# Nanobody mutants against nitrogen regulatory protein P-II

The target is nitrogen regulatory protein P-II from Syntrophus.

Target sequence: MMKMLMIVYAETVDQDVMAALAQVDIKKFIKMERVMGRSPEIENMAQEGSIYWTEKYILLMLAVKDEEVQNVTDMFRKLKKEHPVKGGYHVFVVPMEQLL

Starting nanobody, numbered sequentially along the chain: QVQLQESGGGSVQAGGSLRLSCVASGSTSIFIIMDWYRQAPGKQRELVAGILYSRVTHYGDFVKGRFTISRDNAKNTVYLQMDSLKPEDTAVYYCAAIRVNRGGGLDYYWGHGTQVTVSS

Folding the sequences together gives this model.
């Protein structure tokens, strides 16, 4: 069975995310660049009256097998805990069925 | 076999500087994260600084501003420039390197440590 991972992160760490995906031999994904978003981490950092947040996000969409979900997400847990960046890391696991 | 070797430790007077190095050998893999930890006698090991492959950095609250972490990805080497050293910085400093294995899990590698001693 497959799950869709939707991963949002600041573009500043894109090189690290791409390197990590290459190490797990994941080559099929959709990458959306220049994504604008608002989150609690952004509000805490943009307290000085910004009308719009200043951080650019990347959104990845990738399908993984159920047994791979935990391992793929563990890297992001370590990054979030020990190497935080502005805007944070946001990982969503979504049930999916690919018809084509 | 992945092996981590620290160097650059030693004794210095308070206010002095040291530069630690750690080279990772035995693998062509990318180490996404490289960290420095330290452990003083009777205390728990604590994170000093970490650096991502992209060179984004993070520092422990107690050392922020005095130490600078950097890495040379071509040499698989991480550095810790330690300035304004205090006697409280006396500890064994350990290098750690983290890579993502093919299953998506994390492989952790540790060096043997290098002693840093700061005298009053």
């Amino acid at each position: 069975m497959m799950k869709m991972l939707m991963i949002v992160y600041a573009e500043t760490v894109d090189q690290d995310v791409m390197a990590a995906l290459a190490q797990v031999d994941i080559k099929k994904f959709i990458k959306m660049e220049r994504v604008m978003g608002r989150s609690p981490e952004i509000e805490n950092m943009a307290q000085e009256g910004s009308i719009y947040w200043t951080e650019k996000y990347i959104l990845l969409m990738l399908a993984v097998k159920d047994e791979e979900v935990q391992n793929v997400t563990d890297m992001f847990r370590k990054l979030k805990k020990e190497h935080p960046v502005k805007g944070g890391y946001h990982v969503f696991v979504v049930p999916m069925e690919q018809l084509l | 076999q992945v092996q981590l070797q620290e160097s650059g430790g030693g004794s210095v007077q308070a206010g002095g500087s040291l530069r630690l190095s750690c080279v990772a050998s035995g693998s062509t893999s990318i180490f996404i994260i490289m960290d420095w930890y330290r452990q003083a006698p009777g205390k728990q090991r604590e994170l000093v600084a970490g650096i991502l492959y992209s060179r984004v950095t993070h520092y422990g609250d107690f050392v922020k501003g005095r130490f600078t972490i950097s890495r040379d990805n071509a040499k698989n080497t991480v550095y810790l420039q330690m300035d304004s050293l205090k006697p409280e910085d006396t500890a064994v400093y350990y290098c750690a390197a983290i890579r993502v294995n093919r299953g998506g899990g994390l492989d952790y590698y540790w060096g043997h440590g290098t002693q840093v001693t700061v005298s009053s």

Every structure and outcome here is a computational prediction, untested by experiment.

## CDR2 and CDR3

The first mutant pairs I51F in CDR2 with L106H in CDR3, and predicted affinity is far lower than for the starting template. In the template, I51 grazes target H83, and L106 rests against target M75 and K78. The mutant cannot be placed reliably. Either the bulkier phenylalanine or the more polar histidine could be responsible.

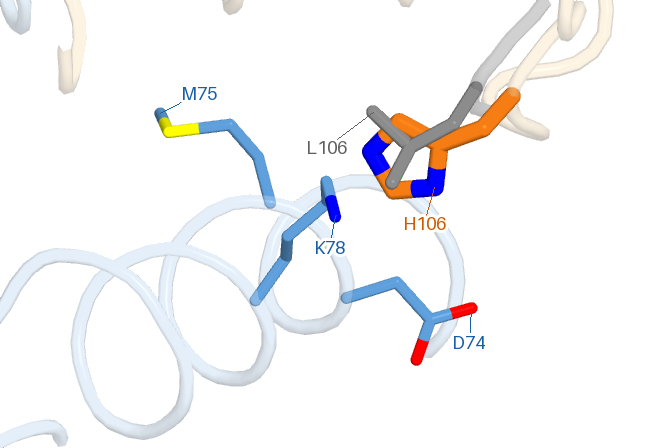
L106H is overlaid on the template's pose near target D74, M75 and K78, with the old side chain gray, the new one orange and target residues blue. Dashes in these pictures mark polar contacts in a single prediction; the text counts only contacts that most of the models share.

L52I, in CDR2, is expected to hurt. The leucine lies against target D16 and H83, whereas the mutant's binding position is uncertain. Isoleucine is just as hydrophobic but branches nearer the backbone, so shape probably matters here.

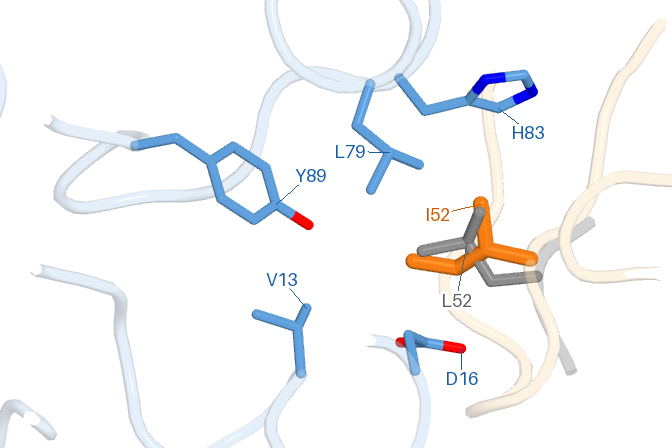
L52I is shown with target V13, D16, L79, H83 and Y89.

With S54N, also in CDR2, predicted affinity is lower. Serine hydrogen-bonds to target D16 through both backbone and side chain, and the mutant has no dependable placement. Asparagine can donate hydrogen bonds too, but may be too long to preserve this arrangement.

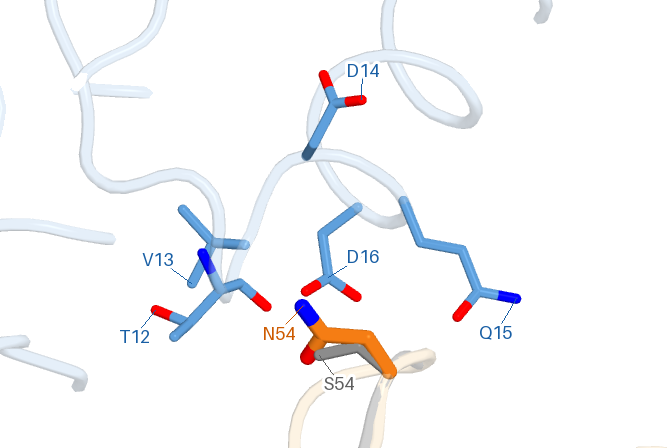
S54N is overlaid on the template's pose beside target residues T12 to D16.

S54E together with R99H in CDR3 is expected to reduce affinity sharply. The template's S54 bonds to target D16, while R99 only brushes target Q23. The mutant's docking is unresolved. Glutamate would bring a negative charge close to D16, a plausible cost, though R99H may contribute.

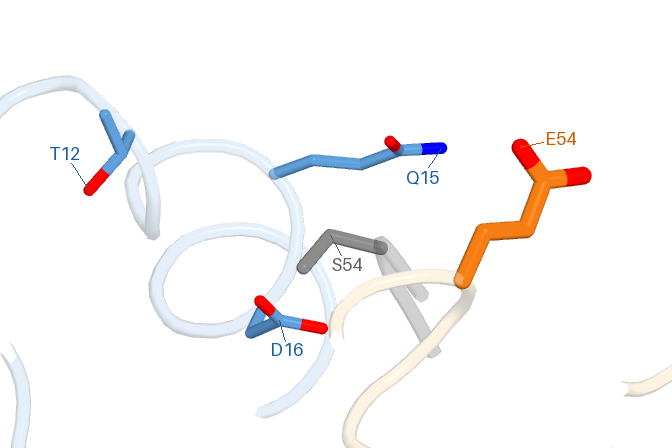
S54E is overlaid on the template's pose near target T12, Q15 and D16.

For T57A in CDR2 combined with R102K in CDR3, predicted affinity is far higher. T57 has no consistent target contact, and A57 just reaches target H83. Lysine keeps arginine's charge and its glancing contact with target Q23 and V24. Elsewhere, binder I33 and Y108 settle against target E82, while binder G103 loses its backbone hydrogen bond to target N71. The local changes hardly explain so large a gain, and neither swap can be credited alone. Both enter the template.

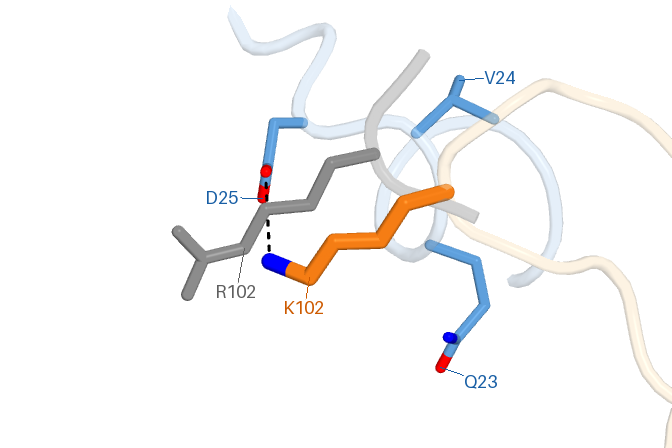
R102K is shown with target Q23, V24 and D25.

## CDR1 and CDR3

I32V, in CDR1, is predicted to be very harmful. Isoleucine touches target D16 and L79, whereas the shorter valine meets target A19, A20 and M75. Binder I33 and Y108 both lose target E82, including a hydrogen bond from Y108, although Y108 gains target K78 and binder L106 gains target M75. Removing one carbon appears to shift the interface unfavorably.

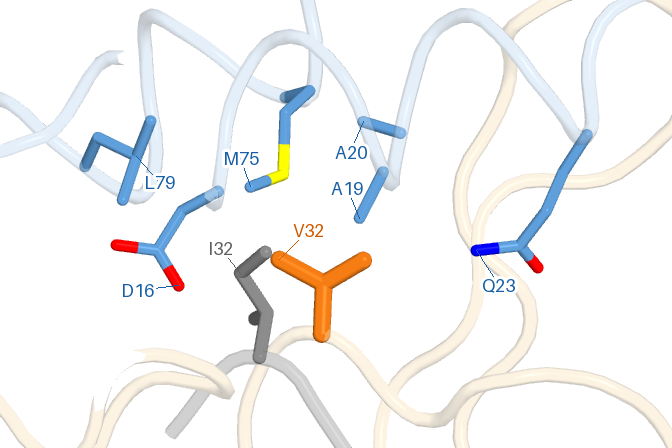
I32V is shown with target D16, A19, A20, Q23, M75 and L79.

L106F, in CDR3, is expected to enhance affinity. Leucine contacts target K78 and E82, and the broader ring adds target L79, plausibly covering more nonpolar surface on this helix. Binder I30 gains a backbone hydrogen bond to target Q23, while binder I33 loses contact with target E82. The template now carries F106.

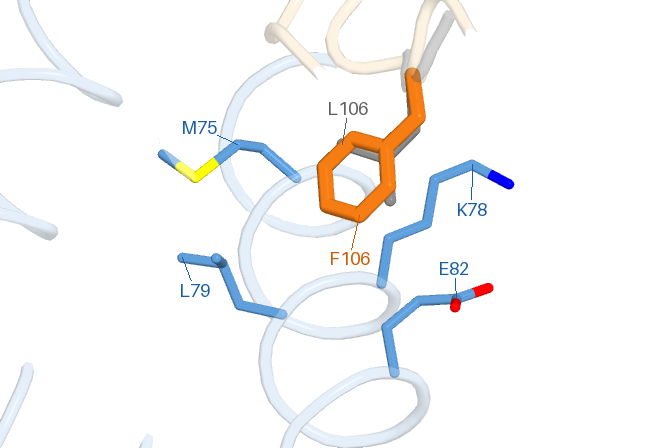
L106F is shown with target M75, K78, L79 and E82.

## CDR2 and neighboring loops

The CDR2 pair G50A and S54L is far inferior by the score. G50 skims target H83 and S54 bonds to target D16 in the template, but the mutant has no trustworthy placement. Leucine cannot supply serine's side-chain hydrogen bond, and alanine may crowd the space at position 50. Their effects cannot be separated.

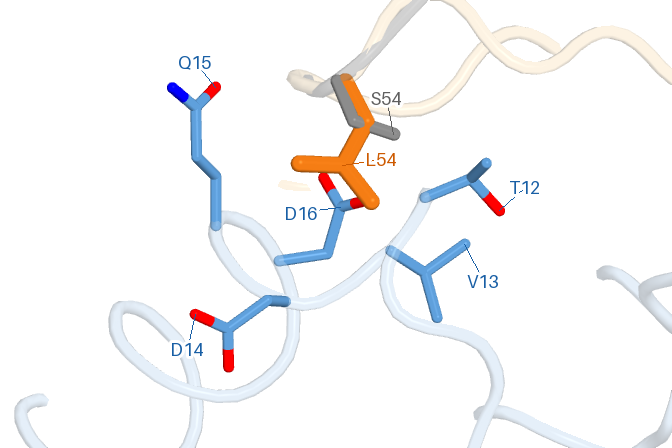
S54L is overlaid on the template's pose beside target residues T12 to D16.

Combining I32T in CDR1 with G105L in CDR3 is expected to hurt badly. In this prediction of the template, I32 leans on target A20 and G105 lightly touches target K78. Where the mutant sits is unclear. Threonine gives up nonpolar surface, while leucine adds bulk and limits backbone freedom, and either could matter.

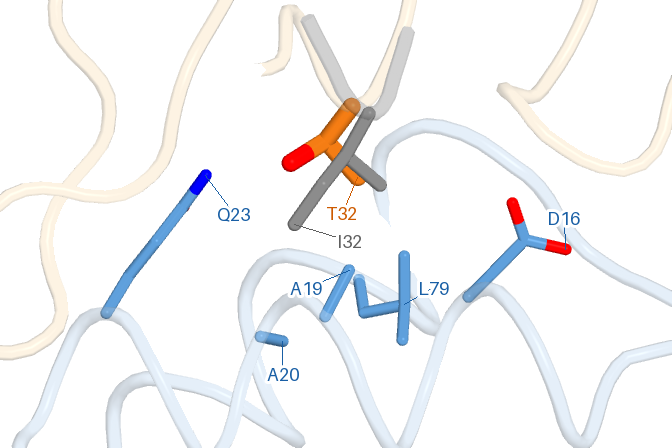
I32T is shown with target D16, A19, A20, Q23 and L79.

H58Q, in CDR2, is predicted to be helpful. Histidine lies against target H83 and P84. Glutamine keeps the H83 contact and hydrogen-bonds to the backbone of target E82, suggesting that a flexible amide suits this helix end. The new bond may outweigh the loss of backbone hydrogen bonds from binder I30 and V100 to target Q23. Q58 joins the template.

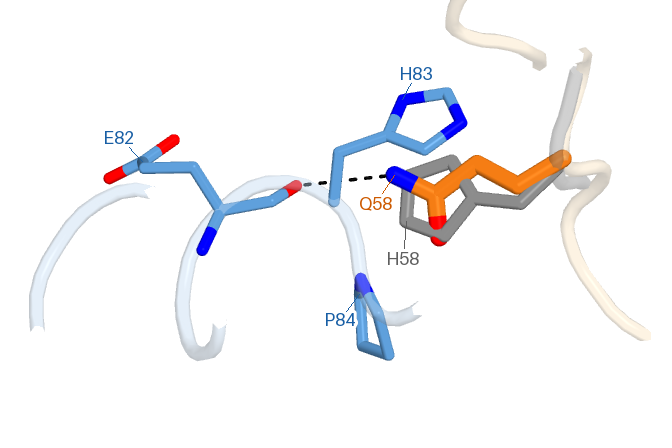
H58Q is shown with target E82, H83 and P84.

## Around the target's K78 to H83 stretch

Predicted affinity is lower with I33S in CDR1. Isoleucine spans target E82 and H83, while serine retains only H83. Binder Y108 also loses its packing against E82, and binder V56 its backbone hydrogen bond to H83. Binder K102 gains a salt bridge to target D25, and binder D35 moves away from the like-charged E82, but these apparently do not make up for the lost packing.

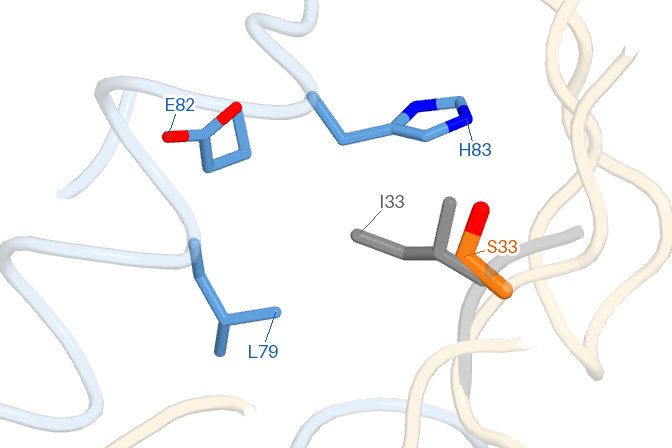
I33S is shown with target L79, E82 and H83.

G105S, in CDR3, is predicted to be harmless, with no clear gain. Both residues only skim target K78, so there seems to be room for a small side chain. Binder D35 again moves away from target E82, without evident benefit. The template keeps glycine.

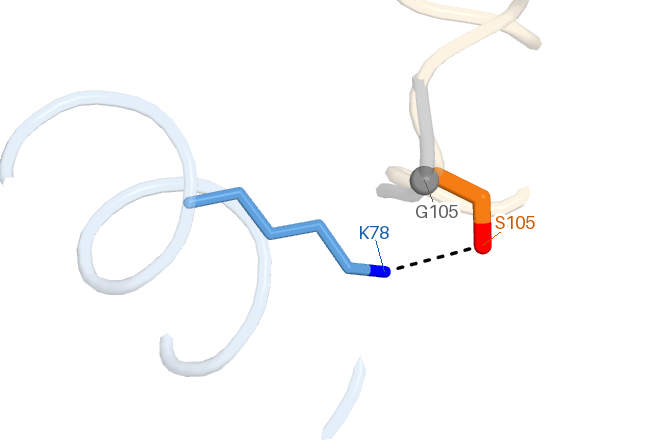
G105S is shown with target K78.

Next door, F106S is expected to reduce affinity. The ring covers target K78, L79 and E82, whereas serine scarcely reaches K78. Binder V100 also loses target A20, although binder I30 and I32 gain contacts along that same target helix. Position 106 appears to need nonpolar bulk.

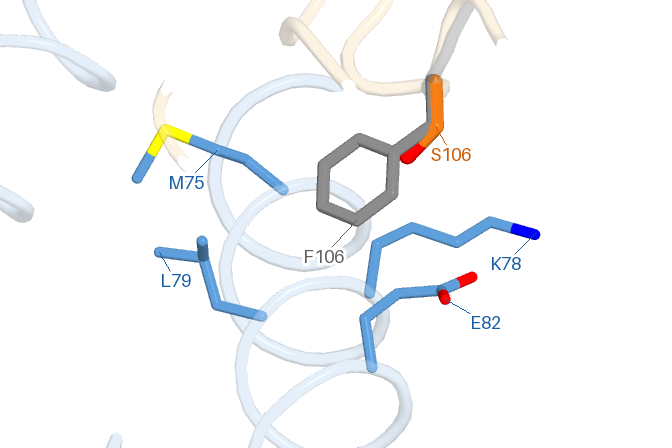
F106S is shown with target M75, K78, L79 and E82.

## Near target D16 and the facing helix

With Y53T and A57L, both in CDR2, predicted affinity is much lower. In the template, Y53 hydrogen-bonds through its backbone to target D16, and A57 grazes target H83. The mutant cannot be positioned with confidence. Threonine's branching might distort the loop, or leucine might be too large at 57.

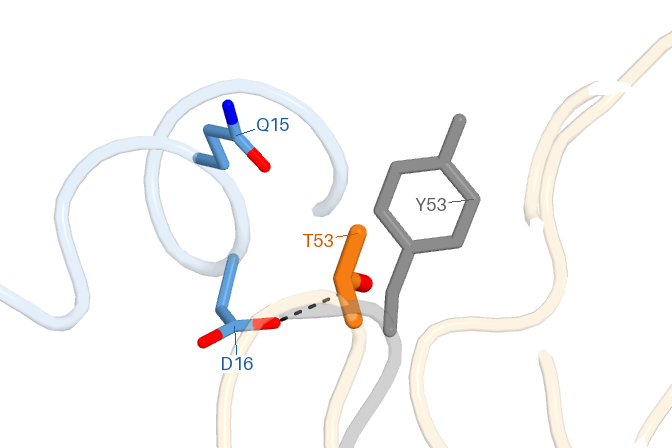
Y53T is shown with target Q15 and D16.

I32S, in CDR1, is inferior by the score. Isoleucine presses against target D16, which serine only brushes, and binder V100 loses target A20. This fits a preference for isoleucine's full side chain, though the contacts do not explain why valine's predicted penalty is larger.

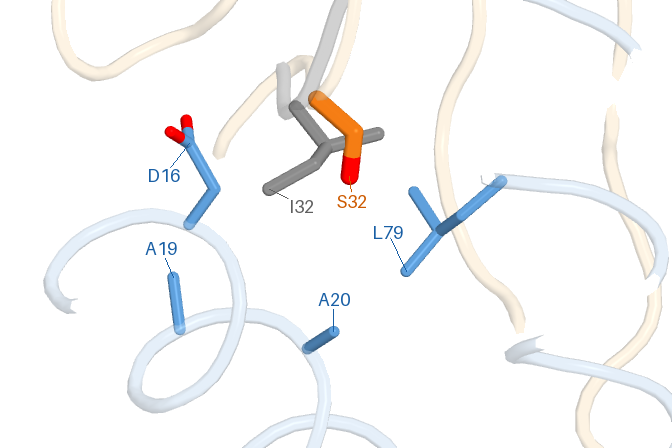
I32S is shown with target D16, A19, A20 and L79.

The CDR3 reversion F106L leaves predicted affinity about the same. Leucine keeps target K78 and E82 but gives up target L79, which binder I32 now touches instead. That compensation may be why phenylalanine's earlier advantage does not reappear. The template keeps F106.

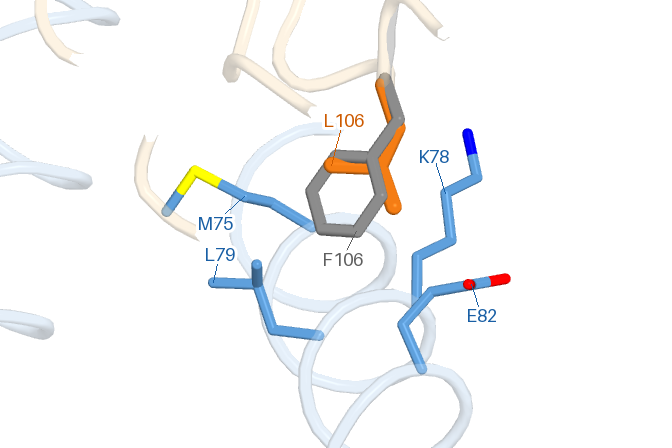
F106L is shown with target M75, K78, L79 and E82.

S54L in CDR2 with G104D in CDR3 is predicted to be very harmful. In the template, S54 bonds to target D16, and G104 forms a backbone-to-backbone hydrogen bond with target M75. No reliable placement emerges for the mutant. Leucine removes the hydroxyl, and aspartate may not fit where glycine approaches the helix so closely, but neither swap is tested alone.

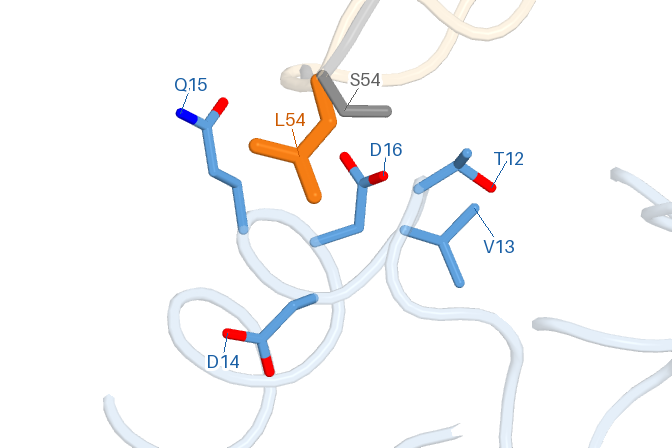
S54L is overlaid on the template's pose next to target residues T12 to D16.

## The overall design

The best design carries T57A, H58Q, R102K and L106F. Its predicted affinity is far higher than at the start, and its interface is modelled with confidence.

Final sequence: QVQLQESGGGSVQAGGSLRLSCVASGSTSIFIIMDWYRQAPGKQRELVAGILYSRVAQYGDFVKGRFTISRDNAKNTVYLQMDSLKPEDTAVYYCAAIRVNKGGGFDYYWGHGTQVTVSS

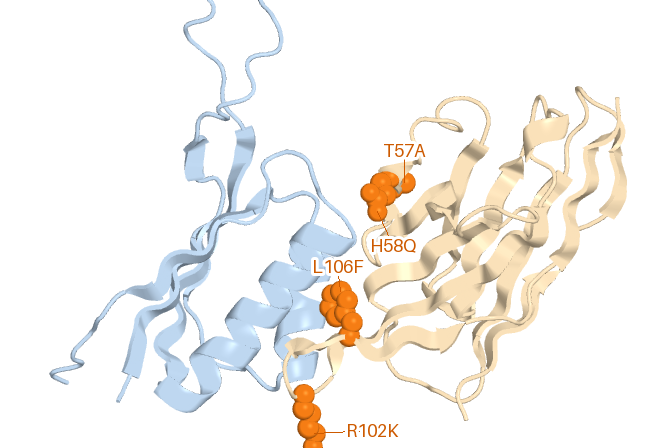
The final complex shows the target in pale blue, the binder in pale orange and side chains that differ from the start as orange spheres.

## What the target wants

At target D16, the predictions favor a closely fitted CDR2, with leucine at binder position 52, a backbone hydrogen bond from Y53 and a small serine at 54. Every mutant that replaces S54 fares worse, though only asparagine is tested alone.

Around target K78, L79, E82 and H83, they favor nonpolar bulk supported by hydrogen bonds. That means isoleucine at binder position 33, phenylalanine or leucine at 106, and glutamine at 58 to reach the backbone of target E82. Binder Y108 and V56 add hydrogen bonds here, while binder I30 and V100 cover the target helix bearing A19, A20 and Q23, although these residues are not varied. Isoleucine is preferred at binder position 32, and A57 and K102 are favored as a pair.

The predictions argue against shrinking binder positions 32 and 33, putting serine at 106, moving the branch at 52 or enlarging 54. Small polar side chains in place of the fitted hydrophobic ones are expected to weaken binding even when new contacts form elsewhere.